# Mutating a minibinder against a Corynebacterium ParA family protein

The target was a ParA family protein from Corynebacterium, possibly a single domain of it.

Target sequence: MRTIVFANPKGGVGKSTLYDEVAWTLEQRGVRVTTYQLDNQSSAYHGTNEVEDADYALVDTPARPDAATVAAINSADLVVVPVGPSPRDLAPTAHFVSQVTAPIGIVLNEHSPSRRASQDLEQFAREREWNILGKVPTAVAFKNTPEPPSGVVTHSSSSPAAHAIRYLTDQIVEATK

Starting binder sequence: ITREEIIEALEEFVIDIPDYFEDEDELMSEDTIDDLLKMFKDYFFSEEWLDTFEELFREAKDKGLSYEQLIEELKQ

Predicted starting complex, target first:
């Protein structure tokens, strides 16, 4: 079983959305996924749900993790760090990345190729040689979760959001082989 | 790749990247085609998708269609 931890010290970067979307994408592929919701303020659809013989464990973490959660982050097979386009988030994120001892993957979230803030963030990440797993647009599809719940790869399957989430999930799977 | 999948991809692109389309009546041009293909590539559409879009965008340019008019023609 591979453990994937979603973490960032800055709230409001779309971490719980990406956690849900990656989980739904793996589930849609028939992959067995256990989930751990460690952020009691999360609006994510996936709570803690242990699946027998899971291939992956996905962990959603709070902005201010306790010592046990920090230990879980540093023992992960991959730490996925979503980053929004705000310049104010760069220094806290860079500090967090420097403290993590597990393999890190960066997700450029709320990305727009026509916006300077997104271009500057990408340049910042490349200058630091961060492992960029993907770029994910802002999309209404992430807010239009159907009943019963499913990810954009299912309910908006040809959208830019769905293509970005498939690519992100593929990069996570590749990084944890 | 189906016609319905193409329509969804093109429509959702307008929703997801609204800042690009400041003039919905603008006709397809070589510059517009190049910009659109680059943006679809940035969201990891495969080469098969990009080849399909390029063909459709060039046909739209030859017909004097806008991006929105191309979508409407595909729906007919």
């Amino acid at each position: 079983m591979r453990t994937i931890v979603f973490a960032n010290p800055k709230g409001g970067v779309g971490k719980s959305t990406l956690y849900d979307e990656v989980a739904w994408t793996l589930e849609q592929r028939g992959v067995r996924v256990t989930t751990y919701q460690l952020d009691n303020q999360s609006s994510a659809y996936h709570g803690t749900n242990e699946v027998e013989d899971a291939d992956y464990a996905l962990v959603d973490t709070p902005a201010r993790p306790d010592a046990a959660t920090v230990a879980a982050i540093n023992s992960a097979d991959l730490v996925v760090v979503p980053v929004g386009p705000s310049p104010r988030d760069l220094a806290p994120t860079a500090h967090f990345v420097s403290q993590v001892t597990a393999p890190i993957g960066i997700v450029l979230n709320e990305h727009s190729p026509s916006r300077r803030a997104s271009q500057d963030l990408e340049q910042f990440a490349r200058e630091r040689e961060w492992n960029i797993l993907g770029k994910v647009p802002t999309a209404v599809a992430f807010k239009n979760t159907p009943e019963p719940p499913s990810g954009v790869v299912t309910h908006s399957s040809s959208s830019p959001a769905a293509h970005a989430i498939r690519y992100l999930t593929d990069q996570i799977v590749e990084a944890t082989k | 790749i189906t016609r319905e999948e193409i329509i969804e991809a093109l429509e959702e692109f307008v929703i997801d990247i609204p800042d690009y389309f400041e003039d919905e009546d603008e006709l397809m041009s070589e510059d517009t085609i190049d910009d659109l293909l680059k943006m679809f590539k940035d969201y990891f559409f495969s080469e098969e998708w990009l080849d399909t879009f390029e063909e459709l965008f060039r046909e739209a340019k030859d017909k004097g269609l806008s991006y929105e008019q191309l979508i409407e023609e595909l729906k007919q």

The structures and binding effects described here, however plausible, were all computed and not measured.

## E5R

Predicted affinity for the E5R mutant went down. E5, in the binder's first helix, had only grazed the target's S158, and the arginine mutant could not be placed on the target with confidence. Reversing the charge may have been unfavorable, but so faint a contact did not explain the loss.

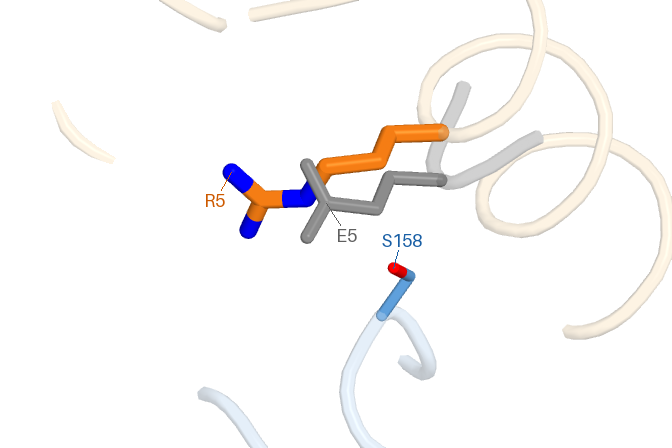
E5R near target S158, with the old side chain in gray, the new one in orange and the target's residues in blue. Only one of the repeated predictions is pictured each time, with dashes for its possible hydrogen bonds; the description keeps to bonds found in a majority of the models.

## E8L

For E8L, the prediction was a large setback. E8, also in the first helix, had rested against the target's S156 and S158 and hydrogen-bonded to both the side chain and backbone of S158. The mutant had no reliable bound structure. Leucine cannot accept those hydrogen bonds, which probably made it a poor partner for this serine-rich loop.

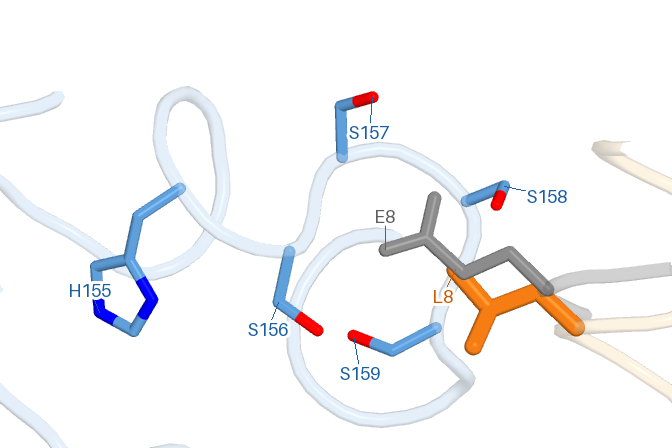
E8L beside the target loop from H155 to S159.

## F13L and D16R

Together, F13L and D16R were expected to leave the binder less able to bind the target. In the first helix, F13 had lain against the target's P160 and D16 against its A139. The mutant's placement was uncertain. A smaller side chain on the proline or a long, positive one at position 16 could have been responsible.

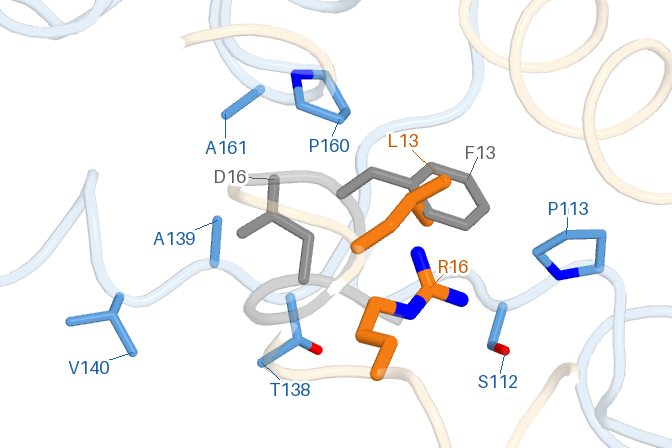
F13L and D16R laid onto the parent's pose, near target P113, A139 and P160.

## F45Y

Predicted affinity fell with F45Y. F45, in the loop after the binder's second helix, had sat against the target's P160 and H163, and no dependable pose emerged for tyrosine. The added hydroxyl may have lacked room or a hydrogen-bonding partner.

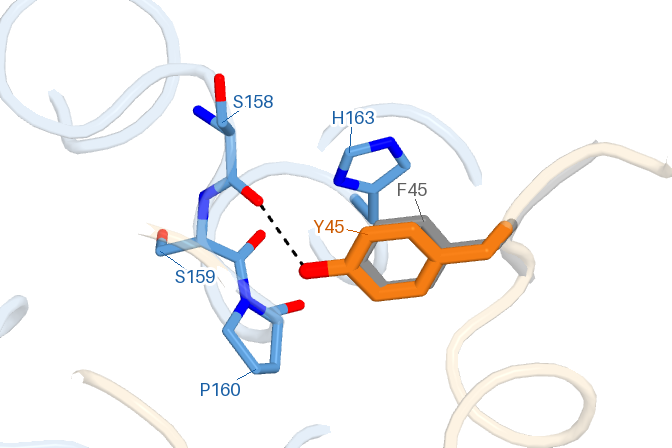
F45Y beside target P160 and H163.

## Y43H

Y43H amounted to a predicted setback. From the second helix, Y43 had contacted the target's P113, P137 and P160 while hydrogen-bonding to the backbone of its H111. How the mutant would sit was unclear. Tyrosine offers prolines a broad aromatic face and carries a polar tip, and the shorter histidine probably could not do both jobs.

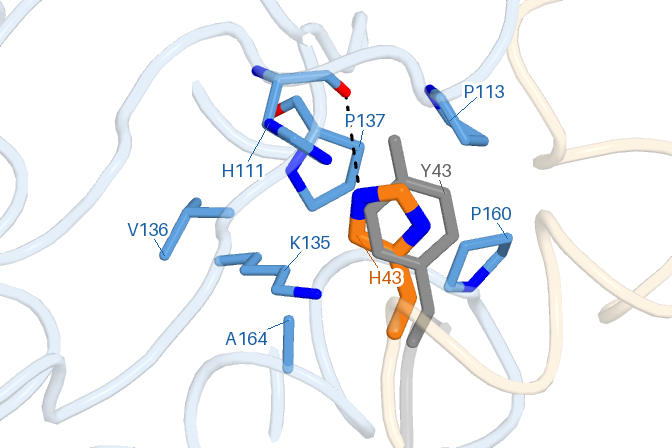
Y43H among target H111, P113, P137 and P160.

## A9M, M28L, D34N and F44G

The mutant combining A9M, M28L, D34N and F44G was predicted to be far less able to bind. Binder M28 and D34 had made no lasting target contact, and A9 had only brushed the target's S158 and P160. F44, in the loop after the second helix, had covered the target's G134, K135 and Y167. The mutant gave no trustworthy pose. Losing that ring was a plausible cause, though methionine might also have crowded position 9.

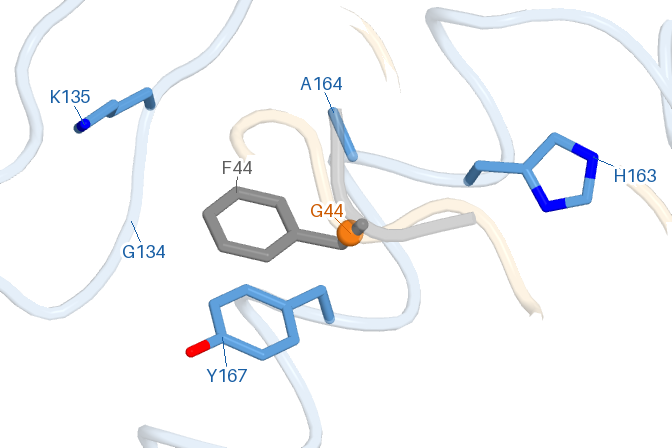
F44G near target G134, K135 and Y167.

## F45H

Predicted affinity for the F45H mutant rose sharply. Where phenylalanine had met the target's P160 and H163, histidine lay against its Y167. Binder D42 gained packing against target H111 and K135, and binder Y43 reached target A164. Meanwhile binder E8 lost its hydrogen bond to the S158 side chain, I15 left target V140, and D19 lost its salt bridge to target R115.

The smaller, more polar ring may have let the binder settle differently, an option the bulkier tyrosine presumably lacked. This mutant became the parent sequence.

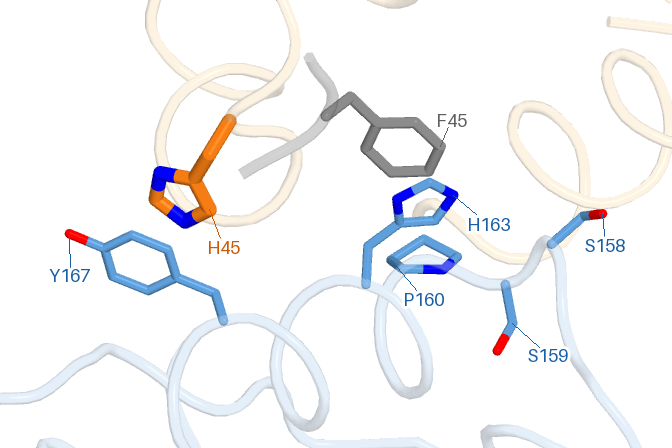
F45H with target P160, H163 and Y167.

## E8D and E12A

The computed verdict on E8D with E12A was a large setback. In the new parent, E8 hydrogen-bonded to the target's S156 and the backbone of S158, whereas D8 scarcely reached S158. One turn along the helix, A12 kept the contacts E12 had made with target S159 and P160. This suggested that aspartate had the charge for position 8 but not the length, although E12A could have contributed.

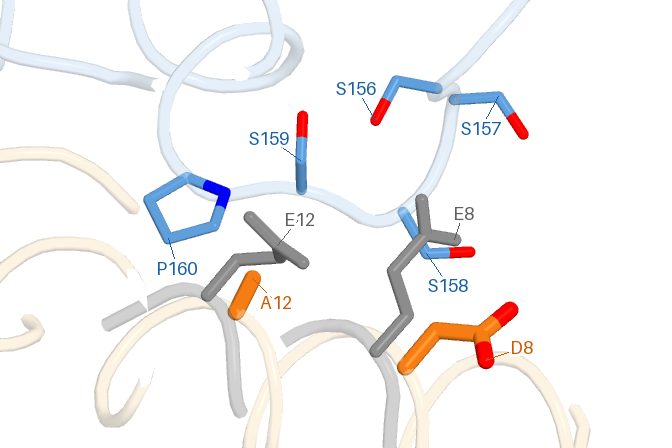
E8D and E12A along the target loop from S156 to P160.

## F13M

F13M was predicted to leave the binder about as able to bind as before. F13 had touched the target's P113 and P160, and methionine retained only P160. A flexible hydrophobic chain apparently served as well as a ring. The parent sequence was unchanged.

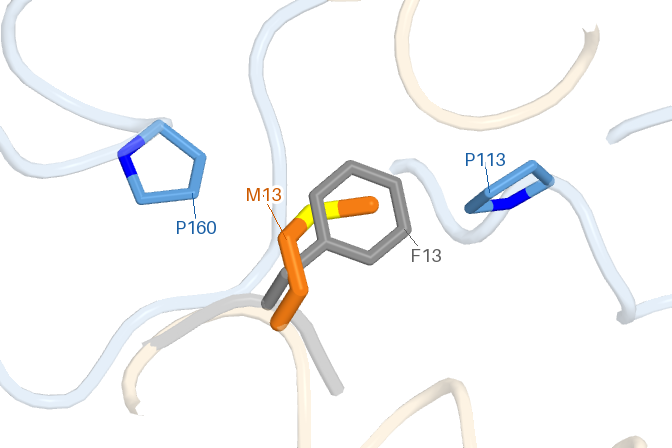
F13M near target P113 and P160.

## I1P, F13M, D16L and I17V

With I1P, F13M, D16L and I17V, predicted affinity went up. Binder position 1 stayed clear of the target, and M13 again kept only target P160. D16 had formed a salt bridge with target R115 and a backbone hydrogen bond to S114; L16 instead nestled against P137 and P160. V17 met target P113, a contact I17 had not held. Elsewhere, binder E8 lost its packing against S156 and its bond to the S158 backbone, and binder Y20 left S114.

More hydrophobic cover for the prolines may have outweighed these losses, but no single mutation could be credited, and F13M alone had been neutral. All four entered the parent sequence.

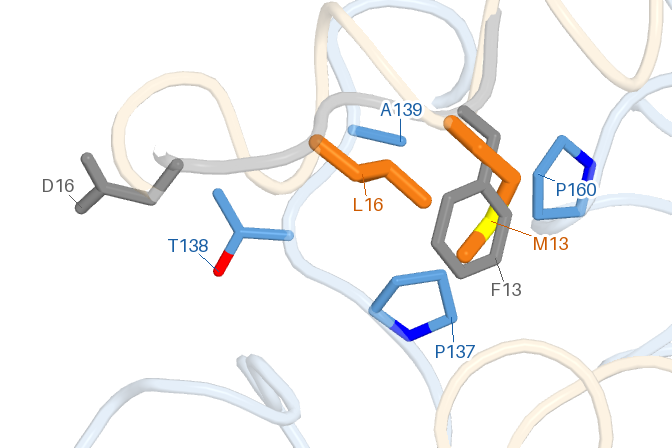
D16L and F13M near target P137 and P160, with the old binder laid onto the new pose.

## A9G and L10A

A9G with L10A came out as a major predicted setback. Binder position 9 still just skimmed the target's S158 and P160, and position 10 remained off the interface. Binder E8 regained a hydrogen bond to S158, while Y43 lost target A164. These shifts hardly explained the drop. Glycine destabilizes helices and trimming a leucine can hollow out a core, so the binder's own fold may have suffered.

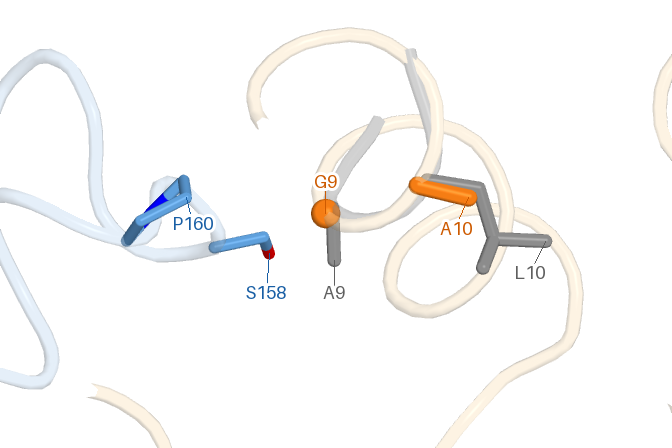
A9G and L10A near target S158 and P160.

## D42G

The D42G mutant was expected to be less able to bind. D42, in the second helix, had leaned on the target's H111 and K135 and formed a salt bridge with the lysine. Glycine kept only a faint touch on K135. Losing the charge pair was the likely cost, perhaps along with some helix stability.

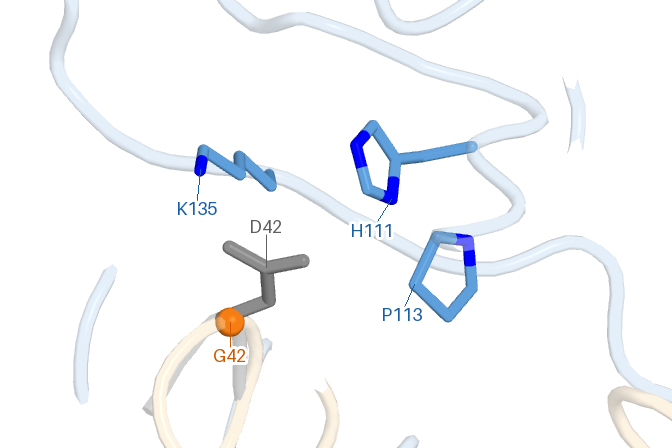
D42G beside target H111, P113 and K135.

## E5A

Predicted affinity stayed about the same with E5A. Binder E5 by now rested against the target's S158, which alanine only just reached. The glutamate seemed dispensable, so the earlier E5R loss more likely reflected adding arginine than removing the acid. The parent sequence kept E5.

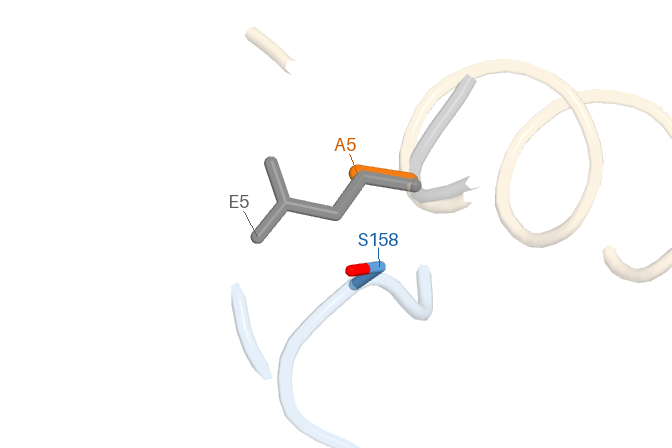
E5A near target S158.

## P18A and E30D

The prediction for P18A with E30D was an improvement. In the first helix, A18 lightly touched the target's S114, where proline had made no steady contact. Position 30, in the second helix, stayed away from the target. Binder L16 gained packing against target S112 and backbone hydrogen bonds to S112 and S114, while V17 lost P113.

Proline constrains a backbone and lacks an amide hydrogen, so its removal may have let this stretch fit the target loop better, though neither mutation was tested alone. Both joined the parent sequence.

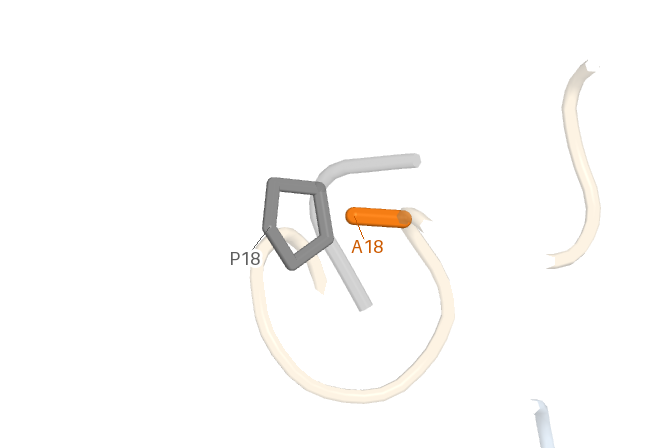
P18A, with no target residue close enough to be drawn.

## L16S

L16S was expected to leave the binder roughly as able to bind. Serine gave up leucine's packing against the target's S112, P137 and P160 and touched P113 instead, but preserved the backbone hydrogen bonds to S112 and S114. At this stage the backbone of binder position 16 apparently mattered more than its hydrophobic bulk. L16 stayed in the parent sequence.

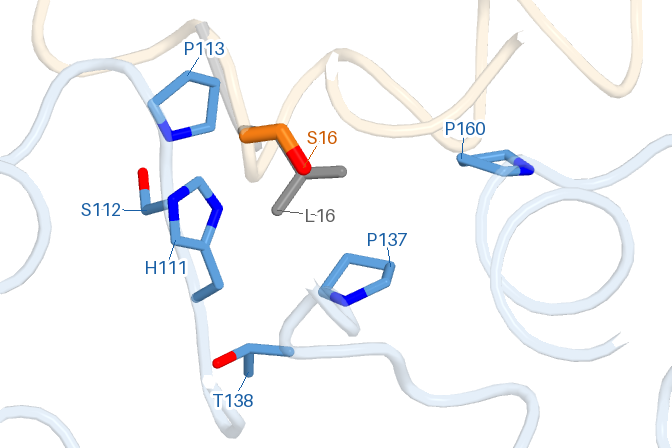
L16S among target S112, P113, P137 and P160.

## L16E and W49E

Predicted affinity dropped steeply for L16E with W49E. L16 had sat beside the target's P137 and P160, and W49, in the binder's third helix, against its H163. No convincing complex was obtained. Since serine was tolerated at position 16, losing leucine was an unlikely explanation by itself. A charge beside the prolines, loss of the tryptophan, or both could have been to blame.

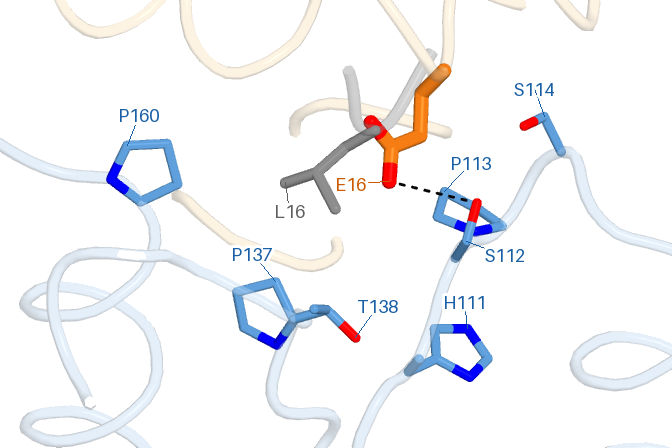
L16E near target S112, S114, P137 and P160.

## E8A, D42K, F44I and H45F

Combining E8A, D42K, F44I and H45F brought a large predicted setback. In the parent, E8 hydrogen-bonded to target S156, D42 paired with target K135, F44 now lay against target P160 and H163, and H45 met target Y167. The mutant could not be positioned reliably. It removed a hydrogen-bond acceptor, set lysine opposite lysine, lost a ring and reversed F45H, so the damage could not be assigned to one mutation.

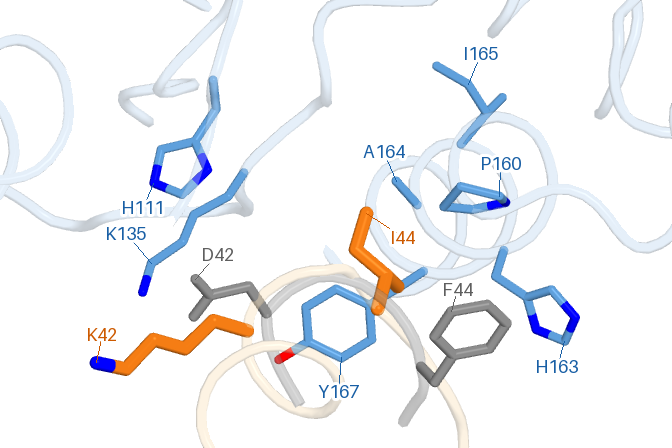
F44I and D42K laid onto the parent's pose, near target H111, K135, P160 and H163.

## D19Y

The D19Y mutant was predicted to be about as able to bind as its parent. D19, in the first helix, again had a salt bridge to the target's R115. Tyrosine replaced it with packing and a hydrogen bond to that arginine, keeping the contact and backbone hydrogen bond with target S114. The exchange appeared even, and the parent sequence retained D19.

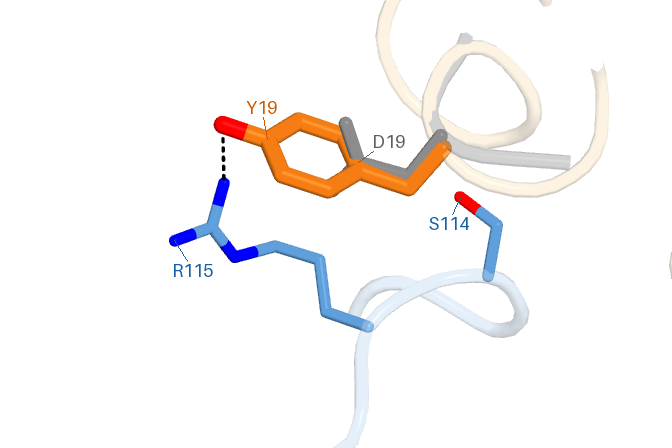
D19Y beside target S114 and R115.

## The resulting binder

The best design carried I1P, F13M, D16L, I17V, P18A, E30D and F45H. It was predicted to bind far better than the starting binder, with a confidently modelled interface.

Final binder sequence: PTREEIIEALEEMVILVADYFEDEDELMSDDTIDDLLKMFKDYFHSEEWLDTFEELFREAKDKGLSYEQLIEELKQ

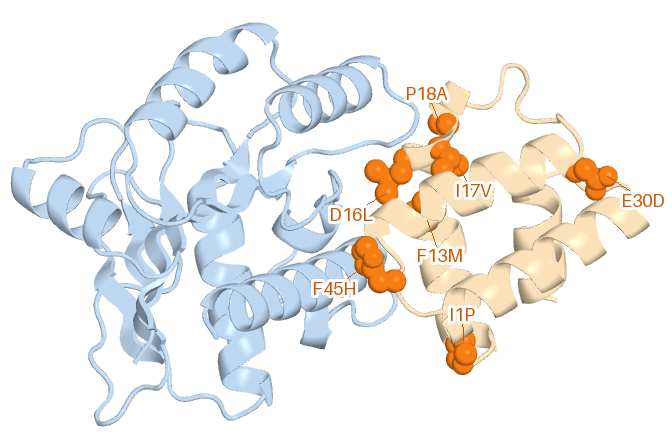
The final complex, with the target in pale blue, the binder in pale orange and side chains that differ from the start as orange spheres.

## What the predictions favored

The predictions favored a binder that covered the target's P113, P137 and P160 and supplied polar partners around them. Binder Y43 was central, touching those prolines and hydrogen-bonding to target H111. Position 45 preferred histidine, facing target Y167, to phenylalanine or tyrosine. Binder position 8 did best with glutamate reaching the target's S156 and S158, and position 42 with aspartate opposite K135. The aromatic F44 and W49 against target H163 looked worth keeping, although neither was mutated alone.

Other binder positions were more permissive: 5 accepted glutamate or alanine, 13 phenylalanine or methionine, 16 leucine or serine, and 19 aspartate or tyrosine. The backbone at 16 and 19 bonded to the target's S112 to S114 loop, a fit that may have benefited from having no proline at 18.

The predictions argued against arginine at binder position 5, leucine at 8, glycine at 42 and histidine at 43. On the weaker evidence of combined mutations, they also discouraged shortening E8, putting lysine at 42 or a long charged side chain at 16, and trimming A9 and L10 in the first helix.